# Substitutions in an antibody Fv modelled against HlyU

The target was the transcriptional activator HlyU from Alphaproteobacteria, or possibly one domain of it. Its site combined a helical face with a neighbouring loop, both bearing aromatic and charged side chains.

Target sequence: MSFWKTLFGGKSAAHSTAAKTSPPEAYNGFTIRAAPFKADAQYQAAGFIEKEIAGVRKEHHFIRADFFASYDDAVTFSLTKARQIIDLQGDRVFD

Starting Fv: VH: QVQLVQSGAEVKKPGASVKVSCKAFGYTFTYDNIHWVRQAPGQGLEWVGWIFLLIGATNYAQKFQGRVTMTRDTSISTAYMELSRLRSDDTAVYYCARESRISIASSIWGQGTMVTVSS VL: DIQMTQSPSSVSASVGDRVTIACRASESISNSLNWYQQRPGKAPQLLIYAASRLQSGVPSRFSGSGSGTDFTLTINSLQPEDFATYYCQQVGLQPLTFGGGTKLEIK

Computed backbone of the complex, before any changes:
């Protein structure tokens, strides 16, 4: 598969070593970060949702098929989607 | 009930501009993408572009670059698409559609606005 | 741009039949494909997203499959209300192009 999003899907090493993120931001007991990445002269929206639950740090990595010419716009969108994911799923985002 | 209601049909001459509105009811408008899609009579669907409502960021299909402008006014829950330098092959029904919260798919559509361009 | 080729352009079938509609992308789009139904004079309606995920409220006789470049919409046990035109749309790379459509006519 040659699409950028498949390169990041399910790859734990990719999200831990290559991720360039926005500053962490607190939201409803979670920590969120945008992590957009370059895709054919655009930025593909992506991010991380984190929370410590019962002493264990949980992490969810999401990738969207939304593309932006501006890195800052991709960041804003990615954080907006992270908040929506948390609002819809809460702690179930880590299941 | 969640719905998108578009402005009425327009008849324009070549060289003019048209601005179509798309007003949202029954949900918080600000945080999603609105897509614009057109359909010439008897033809298929053609993606024009989208706008991210929170900050007004846009992406347009290359064939419309320089002629289309998508805007919004979040205070009245309304998105707009303006197409300039109209020509006869711009005659189409123009739809607005809200992107799903789950995926990049258009889950809620306006009723469409017929734009006719004729001399 | 990614071109989407739909086949057939039209199909006639009887109530109760199984109908299959194909969509091929000019390059790989993973599972980034939607299917829409459009009745005459109406706006399109989303049926399937992410190649195979059924939209809420859509009857289970509709299903989608495929990944990469080759995708299929299947209607099992065709009903009279399924008379419509069907479009695929790729959403892997902008512009988010549609297939040319398949008109389903019920005999």
């Amino acid at each position: 598969m040659s699409f950028w999003k498949t390169l990041f899907g399910g790859k734990s090493a990719a999200h831990s070593t290559a991720a360039k993120t926005s500053p962490p931001e607190a939201y409803n007991g979670f920590t969120i970060r945008a992590a957009p990445f370059k895709a054919d002269a655009q930025y593909q929206a992506a991010g991380f949702i984190e929370k410590e639950i019962a002493g264990v740090r949980k992490e969810h990595h999401f990738i969207r098929a939304d593309f932006f010419a501006s890195y800052d716009d991709a960041v804003t969108f990615s954080l907006t989607k992270a908040r929506q994911i948390i609002d819809l799923q809460g702690d179930r985002v880590f299941d | 009930q969640v719905q998108l209601v578009q402005s009425g049909a327009e008849v324009k001459k070549p060289g003019a501009s048209v601005k179509v509105s798309c007003k949202a009811f029954g949900y918080t408008f600000t945080y999603d993408n609105i897509h614009w899609v057109r359909q010439a009579p008897g033809q298929g669907l053609e993606w024009v572009g989208w706008i991210f409502l929170l900050i007004g960021a846009t992406n347009y299909a290359q064939k419309f670059q320089g002629r289309v402008t998508m805007t919004r006014d979040t205070s009245i829950s309304t998105a707009y698409m303006e197409l300039s330098r109209l020509r006869s092959d711009d005659t189409a029904v123009y739809y607005c559609a809200r992107e799903s919260r789950i995926s990049i798919a258009s889950s809620i559509w306006g009723q469409g606005t017929m734009v006719t361009v004729s001399s | 741009d990614i071109q989407m080729t739909q086949s057939p352009s039209s199909v006639s079938a009887s109530v109760g039949d199984r109908v299959t509609i194909a969509c091929r992308a000019s390059e790989s789009i993973s599972n980034s494909l939607n299917w829409y139904q459009q009745r005459p004079g109406k706006a399109p309606q989303l049926l399937i997203y992410a190649a195979s995920r059924l939209q809420s409220g859509v009857p289970s006789r509709f299903s989608g499959s495929g990944s990469g470049t080759d995708f299929t919409l299947t209607i099992n046990s065709l009903q009279p209300e399924d008379f419509a035109t069907y479009y695929c749309q790729q959403v892997g790379l902008q512009p988010l192009t549609f297939g040319g459509g398949t008109k389903l006519e019920i005999k």

Nothing was tested at the bench; all structures and effects on binding were computed predictions. Numbering is sequential along each chain, and residues without a VH or VL label belong to the target.

Initially, VH W50 and VH F52 in CDR-H2 lay against loop residue F68, and VH F52 also reached T76, F77 and T80 on the helix. VH N33 hydrogen-bonded to D66, and VH E99 formed a salt bridge with R64. Each round began from, and was compared with, the best design so far.

## Round 1: VH R101V

Predicted affinity rose with VH R101V in CDR-H3, and the substitution was kept. The arginine had only grazed R64, whereas valine made a backbone hydrogen bond to it and packed against Q84, I85 and L88. A compact nonpolar group probably suited this partly hydrophobic patch better than a second positive charge beside R64.

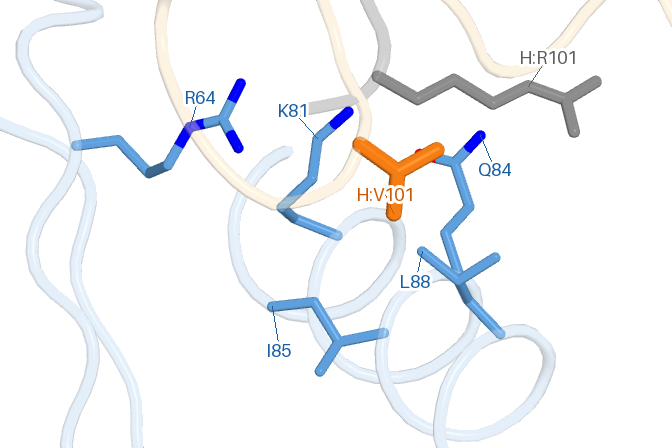
VH R101V, with the old side chain gray, the new one orange, and target R64, K81, Q84, I85 and L88 blue. In every panel, a dashed line is a polar contact in that particular model; the description keeps to bonds found in a majority of the models.

## Round 2: VH Y31D, VH S100G and VH I102G

Combining VH Y31D in CDR-H1 with VH S100G and VH I102G in CDR-H3 lowered predicted affinity, and the set was dropped. The first two positions retained their contacts, but VH G102 no longer brushed L88 and Q89. VH F52 lost T80, although VH D32 gained a salt bridge with K81. Two glycines may have loosened the loop, but the individual effects were not separated.

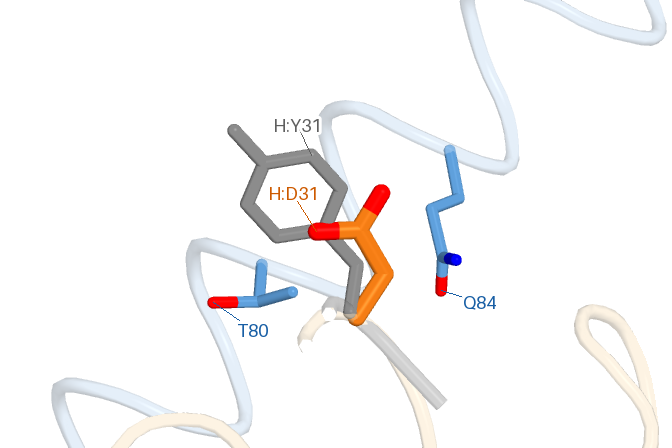
VH Y31D beside target T80 and Q84.

## Round 3: VL Q94Y

With VL Q94Y in CDR-L3, the modelled interface improved, giving a new best design so far. Glutamine had packed against F67 and hydrogen-bonded to the A65 backbone. Tyrosine did both and added a bond to the F67 backbone, which plausibly outweighed the loss of VH Y31 packing against Q84.

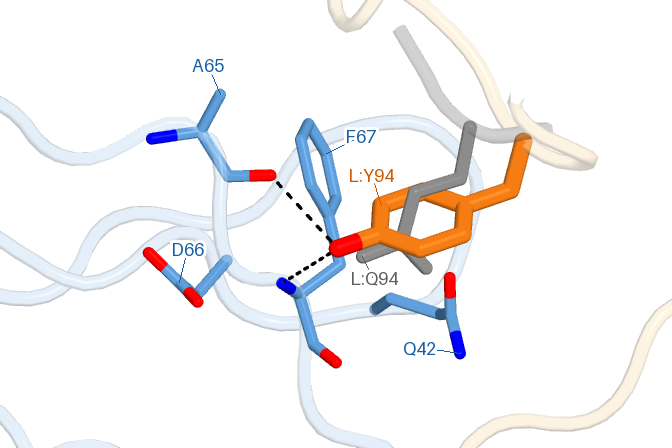
VL Q94Y with target Q42, A65, D66 and F67.

## Round 4: VH Y31D

On its own, VH Y31D decreased predicted affinity, so tyrosine stayed. Aspartate preserved the packing against T80 and even added a backbone hydrogen bond to Q84, so the contacts did not explain the decline.

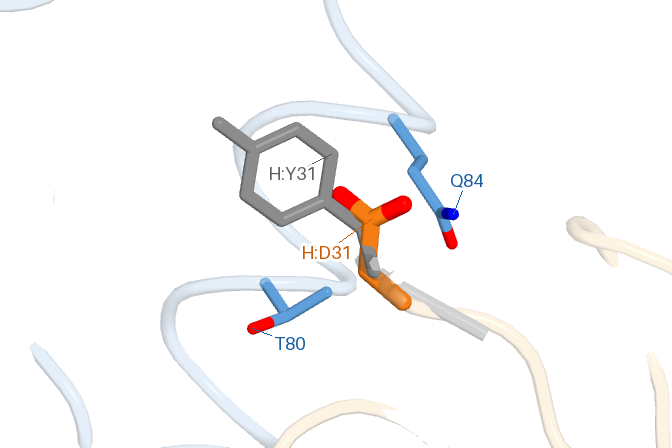
VH Y31D near target T80 and Q84.

## Round 5: VH I102P

VH I102P in CDR-H3 was predicted to destabilize the complex and was set aside. Isoleucine had packed against L88 and made a backbone hydrogen bond to R64; proline merely skimmed I85, L88 and Q89. The Fv shifted, with VH N33 trading D66 for K81, VH W50 losing F67 and VH F52 losing F68. Proline's constrained backbone and missing amide hydrogen may have distorted the loop.

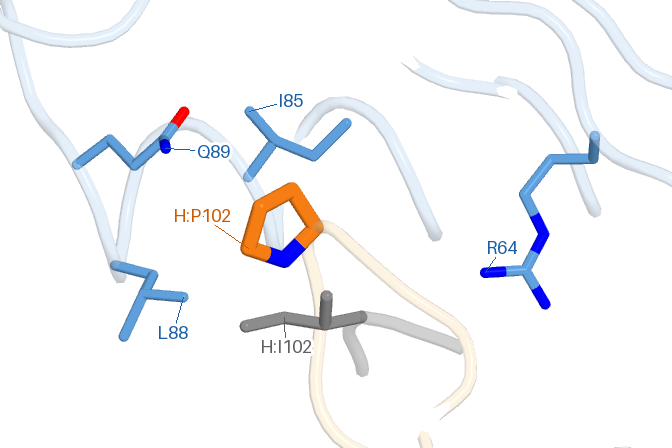
VH I102P among target R64, I85, L88 and Q89.

## Round 6: VH S100D

Predicted affinity was essentially unchanged by VH S100D in CDR-H3, which was not adopted. Both residues bonded to R64 through the backbone, perhaps making the side chain secondary. Elsewhere, gains such as VH I102 packing against I85 and Q89 accompanied losses such as the bond from VH D32 to Q84.

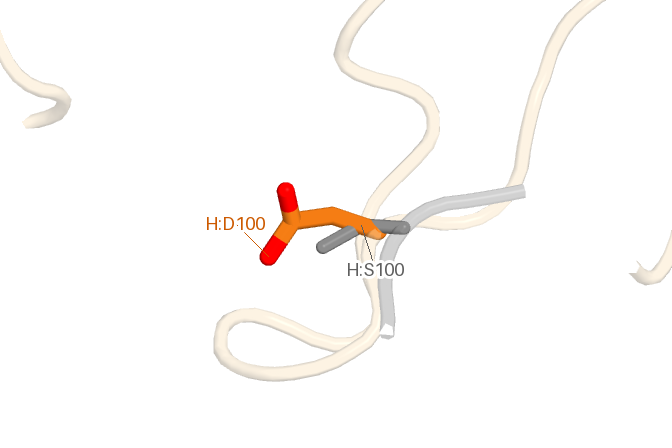
VH S100D, with no target residue near enough to draw.

## Round 7: VH W50E

After VH W50E in CDR-H2, predicted affinity fell sharply, and tryptophan was retained. Its indole had rested against F67 and F68, while the glutamate variant could not be placed reliably. A carboxylate was presumably a poor partner for those two rings.

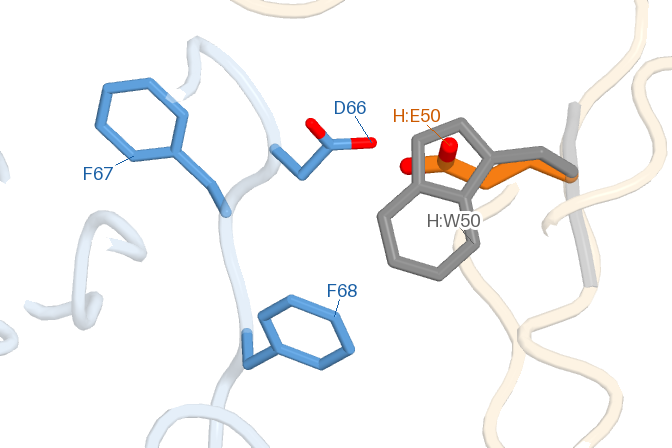
VH W50E overlaid on the earlier design's pose, with target D66, F67 and F68.

## Round 8: VH Y31D, VH L53P and VL Y94Q

Together, VH Y31D, VH L53P and the reversion VL Y94Q increased predicted affinity, and all three were carried forward. VH D31 kept the T80 contact and added a backbone hydrogen bond to K81, while VH D32 gained a salt bridge with that lysine. VH position 53 in CDR-H2 had no consistent target contact before or after. VL Q94 gave up tyrosine's hydrogen bonds and only brushed F67.

Proline may have helped shape CDR-H2, and the acidic pair may have suited K81. Yet VH Y31D alone had been unfavorable, tyrosine had earlier beaten glutamine at VL 94, and the same salt bridge had appeared in round 2. The gain could be assigned only to the combination.

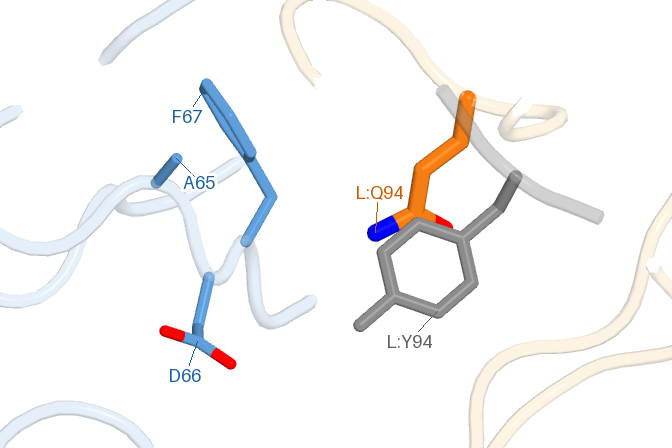
VL Y94Q beside target A65, D66 and F67.

## Round 9: VH W50V

The modelled interface deteriorated markedly with VH W50V, which was discarded. Tryptophan had packed against F68, but valine found no stable contact, and VH D31 lost its bond to K81. Taken with the glutamate result, this suggested that the position needed the indole's reach as well as its hydrophobicity.

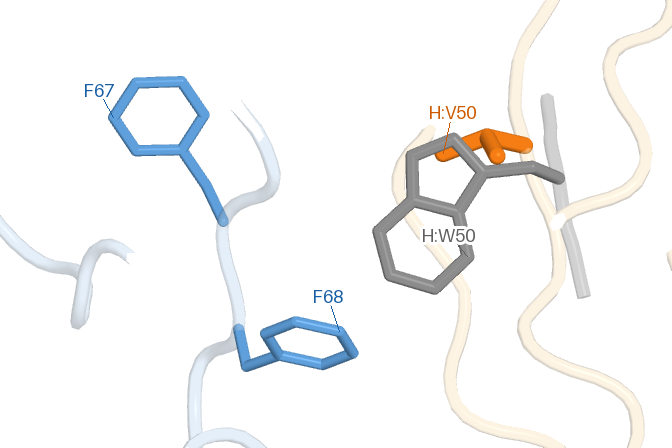
VH W50V with target F67 and F68.

## Round 10: VH F52T

VH F52T in CDR-H2 gave much lower predicted affinity and was not kept. Phenylalanine had spanned F68, T76 and F77, whereas threonine reached only F68. VH W50 and VH A57 also lost F68, suggesting that the ring both bridged the target's loop and helix and supported its own neighbours.

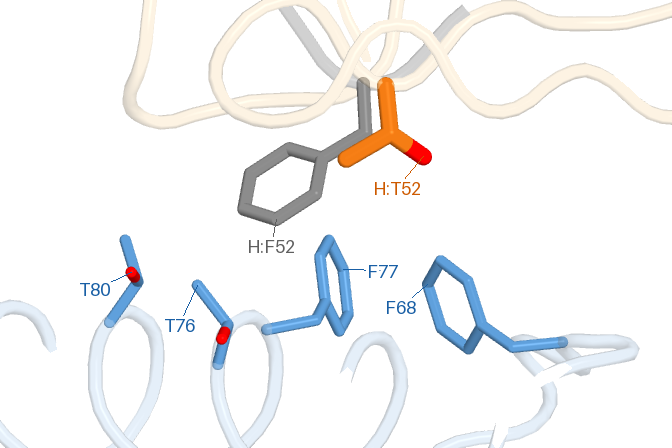
VH F52T facing target F68, T76, F77 and T80.

## Round 11: VH N33D

Predicted affinity decreased with VH N33D in CDR-H1, so asparagine remained. The amide had hydrogen-bonded to D66 and packed against F77. Aspartate lost both contacts and put a negative charge near D66, probably replacing attraction with repulsion despite its similar size.

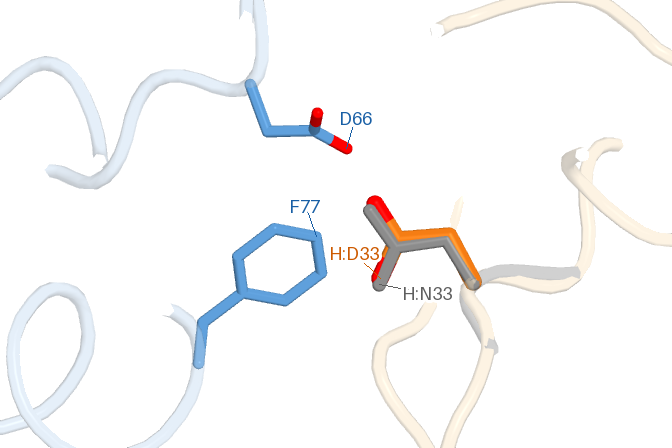
VH N33D near target D66 and F77.

## Round 12: VL S28F

VL S28F in CDR-L1 left predicted affinity about level and was not retained. Neither residue engaged the target consistently, so the added ring apparently had nothing to settle against.

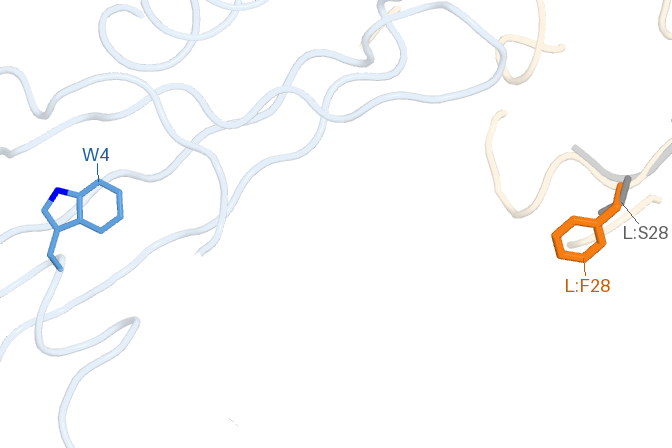
VL S28F with target W4.

## Round 13: VH F52V

VH F52V was predicted to destabilize the complex severely and was rejected. Where phenylalanine had contacted F68, T76 and F77, the valine variant yielded no trustworthy binding geometry. Like threonine, valine is short and branched, so loss of the broad ring seemed the likeliest common cause.

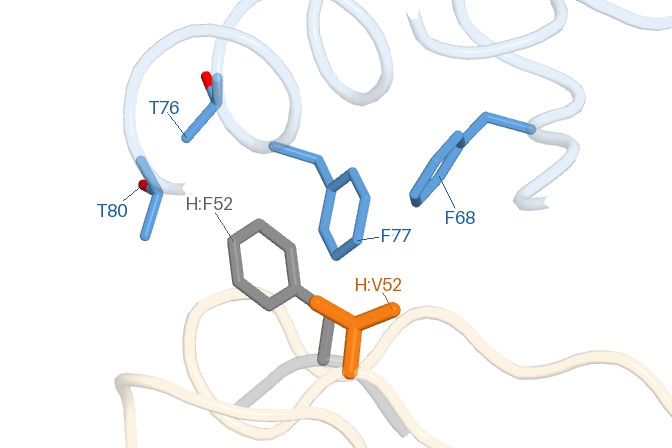
VH F52V with target F68, T76, F77 and T80.

## Round 14: VH S103Q, VL S32L and VL L93H

Predicted affinity hardly moved when VH S103Q, VL S32L and VL L93H were combined, and none was kept. In CDR-H3, glutamine exchanged serine's backbone hydrogen bond to R64 for a glancing contact. The new leucine in CDR-L1 just reached A65, while histidine in CDR-L3 lost a faint contact with D40. These positions appeared peripheral.

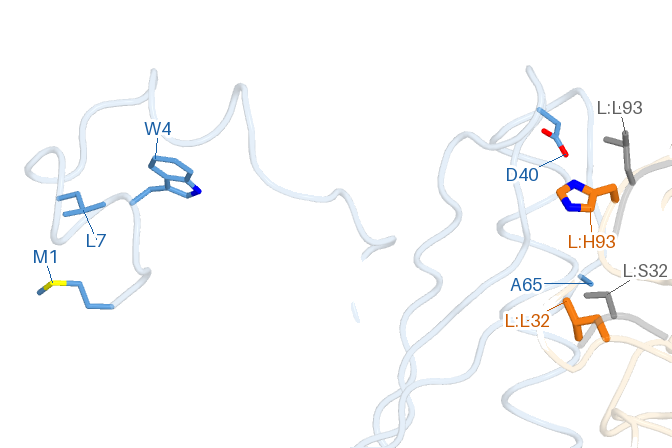
VL L93H and VL S32L with target M1, W4, L7, D40 and A65.

## Round 15: VH S103D

VH S103D made no appreciable difference to predicted affinity, and serine stayed. The backbone hydrogen bond to R64 again gave way to a marginal contact. Despite their opposite charges, aspartate and R64 formed no salt bridge.

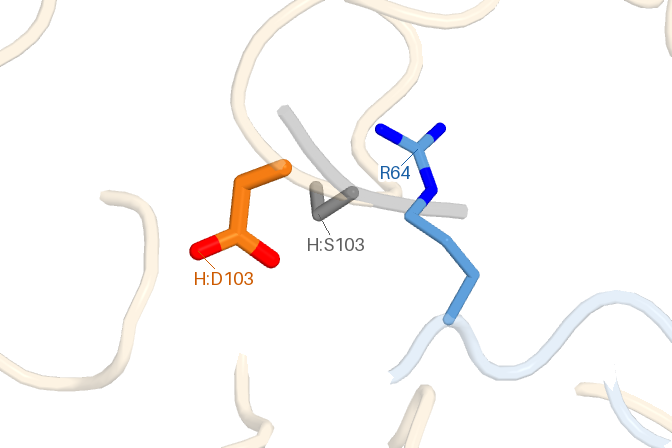
VH S103D beside target R64.

## Round 16: VL S30Y

With VL S30Y in CDR-L1, predicted affinity remained much the same, and the best design so far stood. Serine had made no persistent contact and tyrosine only grazed M1, probably too lightly to matter.

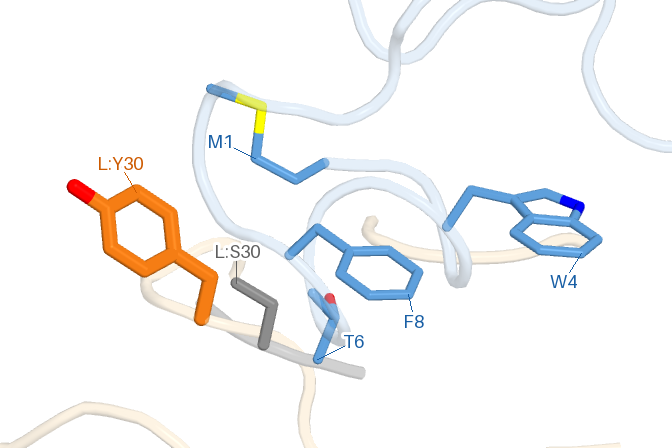
VL S30Y with target M1, W4, T6 and F8.

## The final design and what the predictions favor

The best design overall came from round 8 and carried VH Y31D, VH L53P and VH R101V, with VL back at its starting sequence. Its predicted affinity was far higher than the starting design's, and its interface was modelled with confidence.

Final Fv: VH: QVQLVQSGAEVKKPGASVKVSCKAFGYTFTDDNIHWVRQAPGQGLEWVGWIFPLIGATNYAQKFQGRVTMTRDTSISTAYMELSRLRSDDTAVYYCARESVISIASSIWGQGTMVTVSS VL: DIQMTQSPSSVSASVGDRVTIACRASESISNSLNWYQQRPGKAPQLLIYAASRLQSGVPSRFSGSGSGTDFTLTINSLQPEDFATYYCQQVGLQPLTFGGGTKLEIK

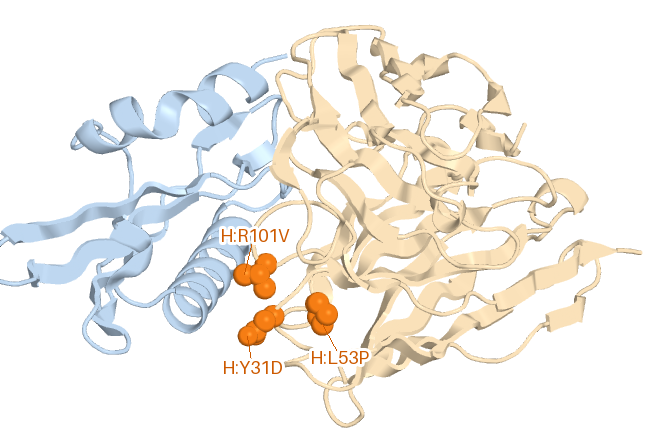
The final complex, with the target pale blue, the Fv pale orange, and side chains that differ from the start as orange spheres.

Above all, the predictions favor large aromatic side chains in CDR-H2: VH W50 against F68, and VH F52 across F68, T76 and F77. Around them, they favor a neutral hydrogen-bonding amide at VH 33 facing D66, a compact nonpolar residue at VH 101 near Q84, and isoleucine over proline at VH 102. Acidic VH D32 and VH E99 paired with K81 and R64, though neither was varied. VH D31 and VH P53 were favored only in combination, alongside VL Q94.

The changes to avoid, on these predictions, are shrinking either aromatic residue, placing a negative charge beside D66, and introducing proline at VH 102 or, less certainly, paired glycines in CDR-H3. Extra acids at VH 100 or VH 103 and larger side chains in CDR-L1 offered no predicted benefit.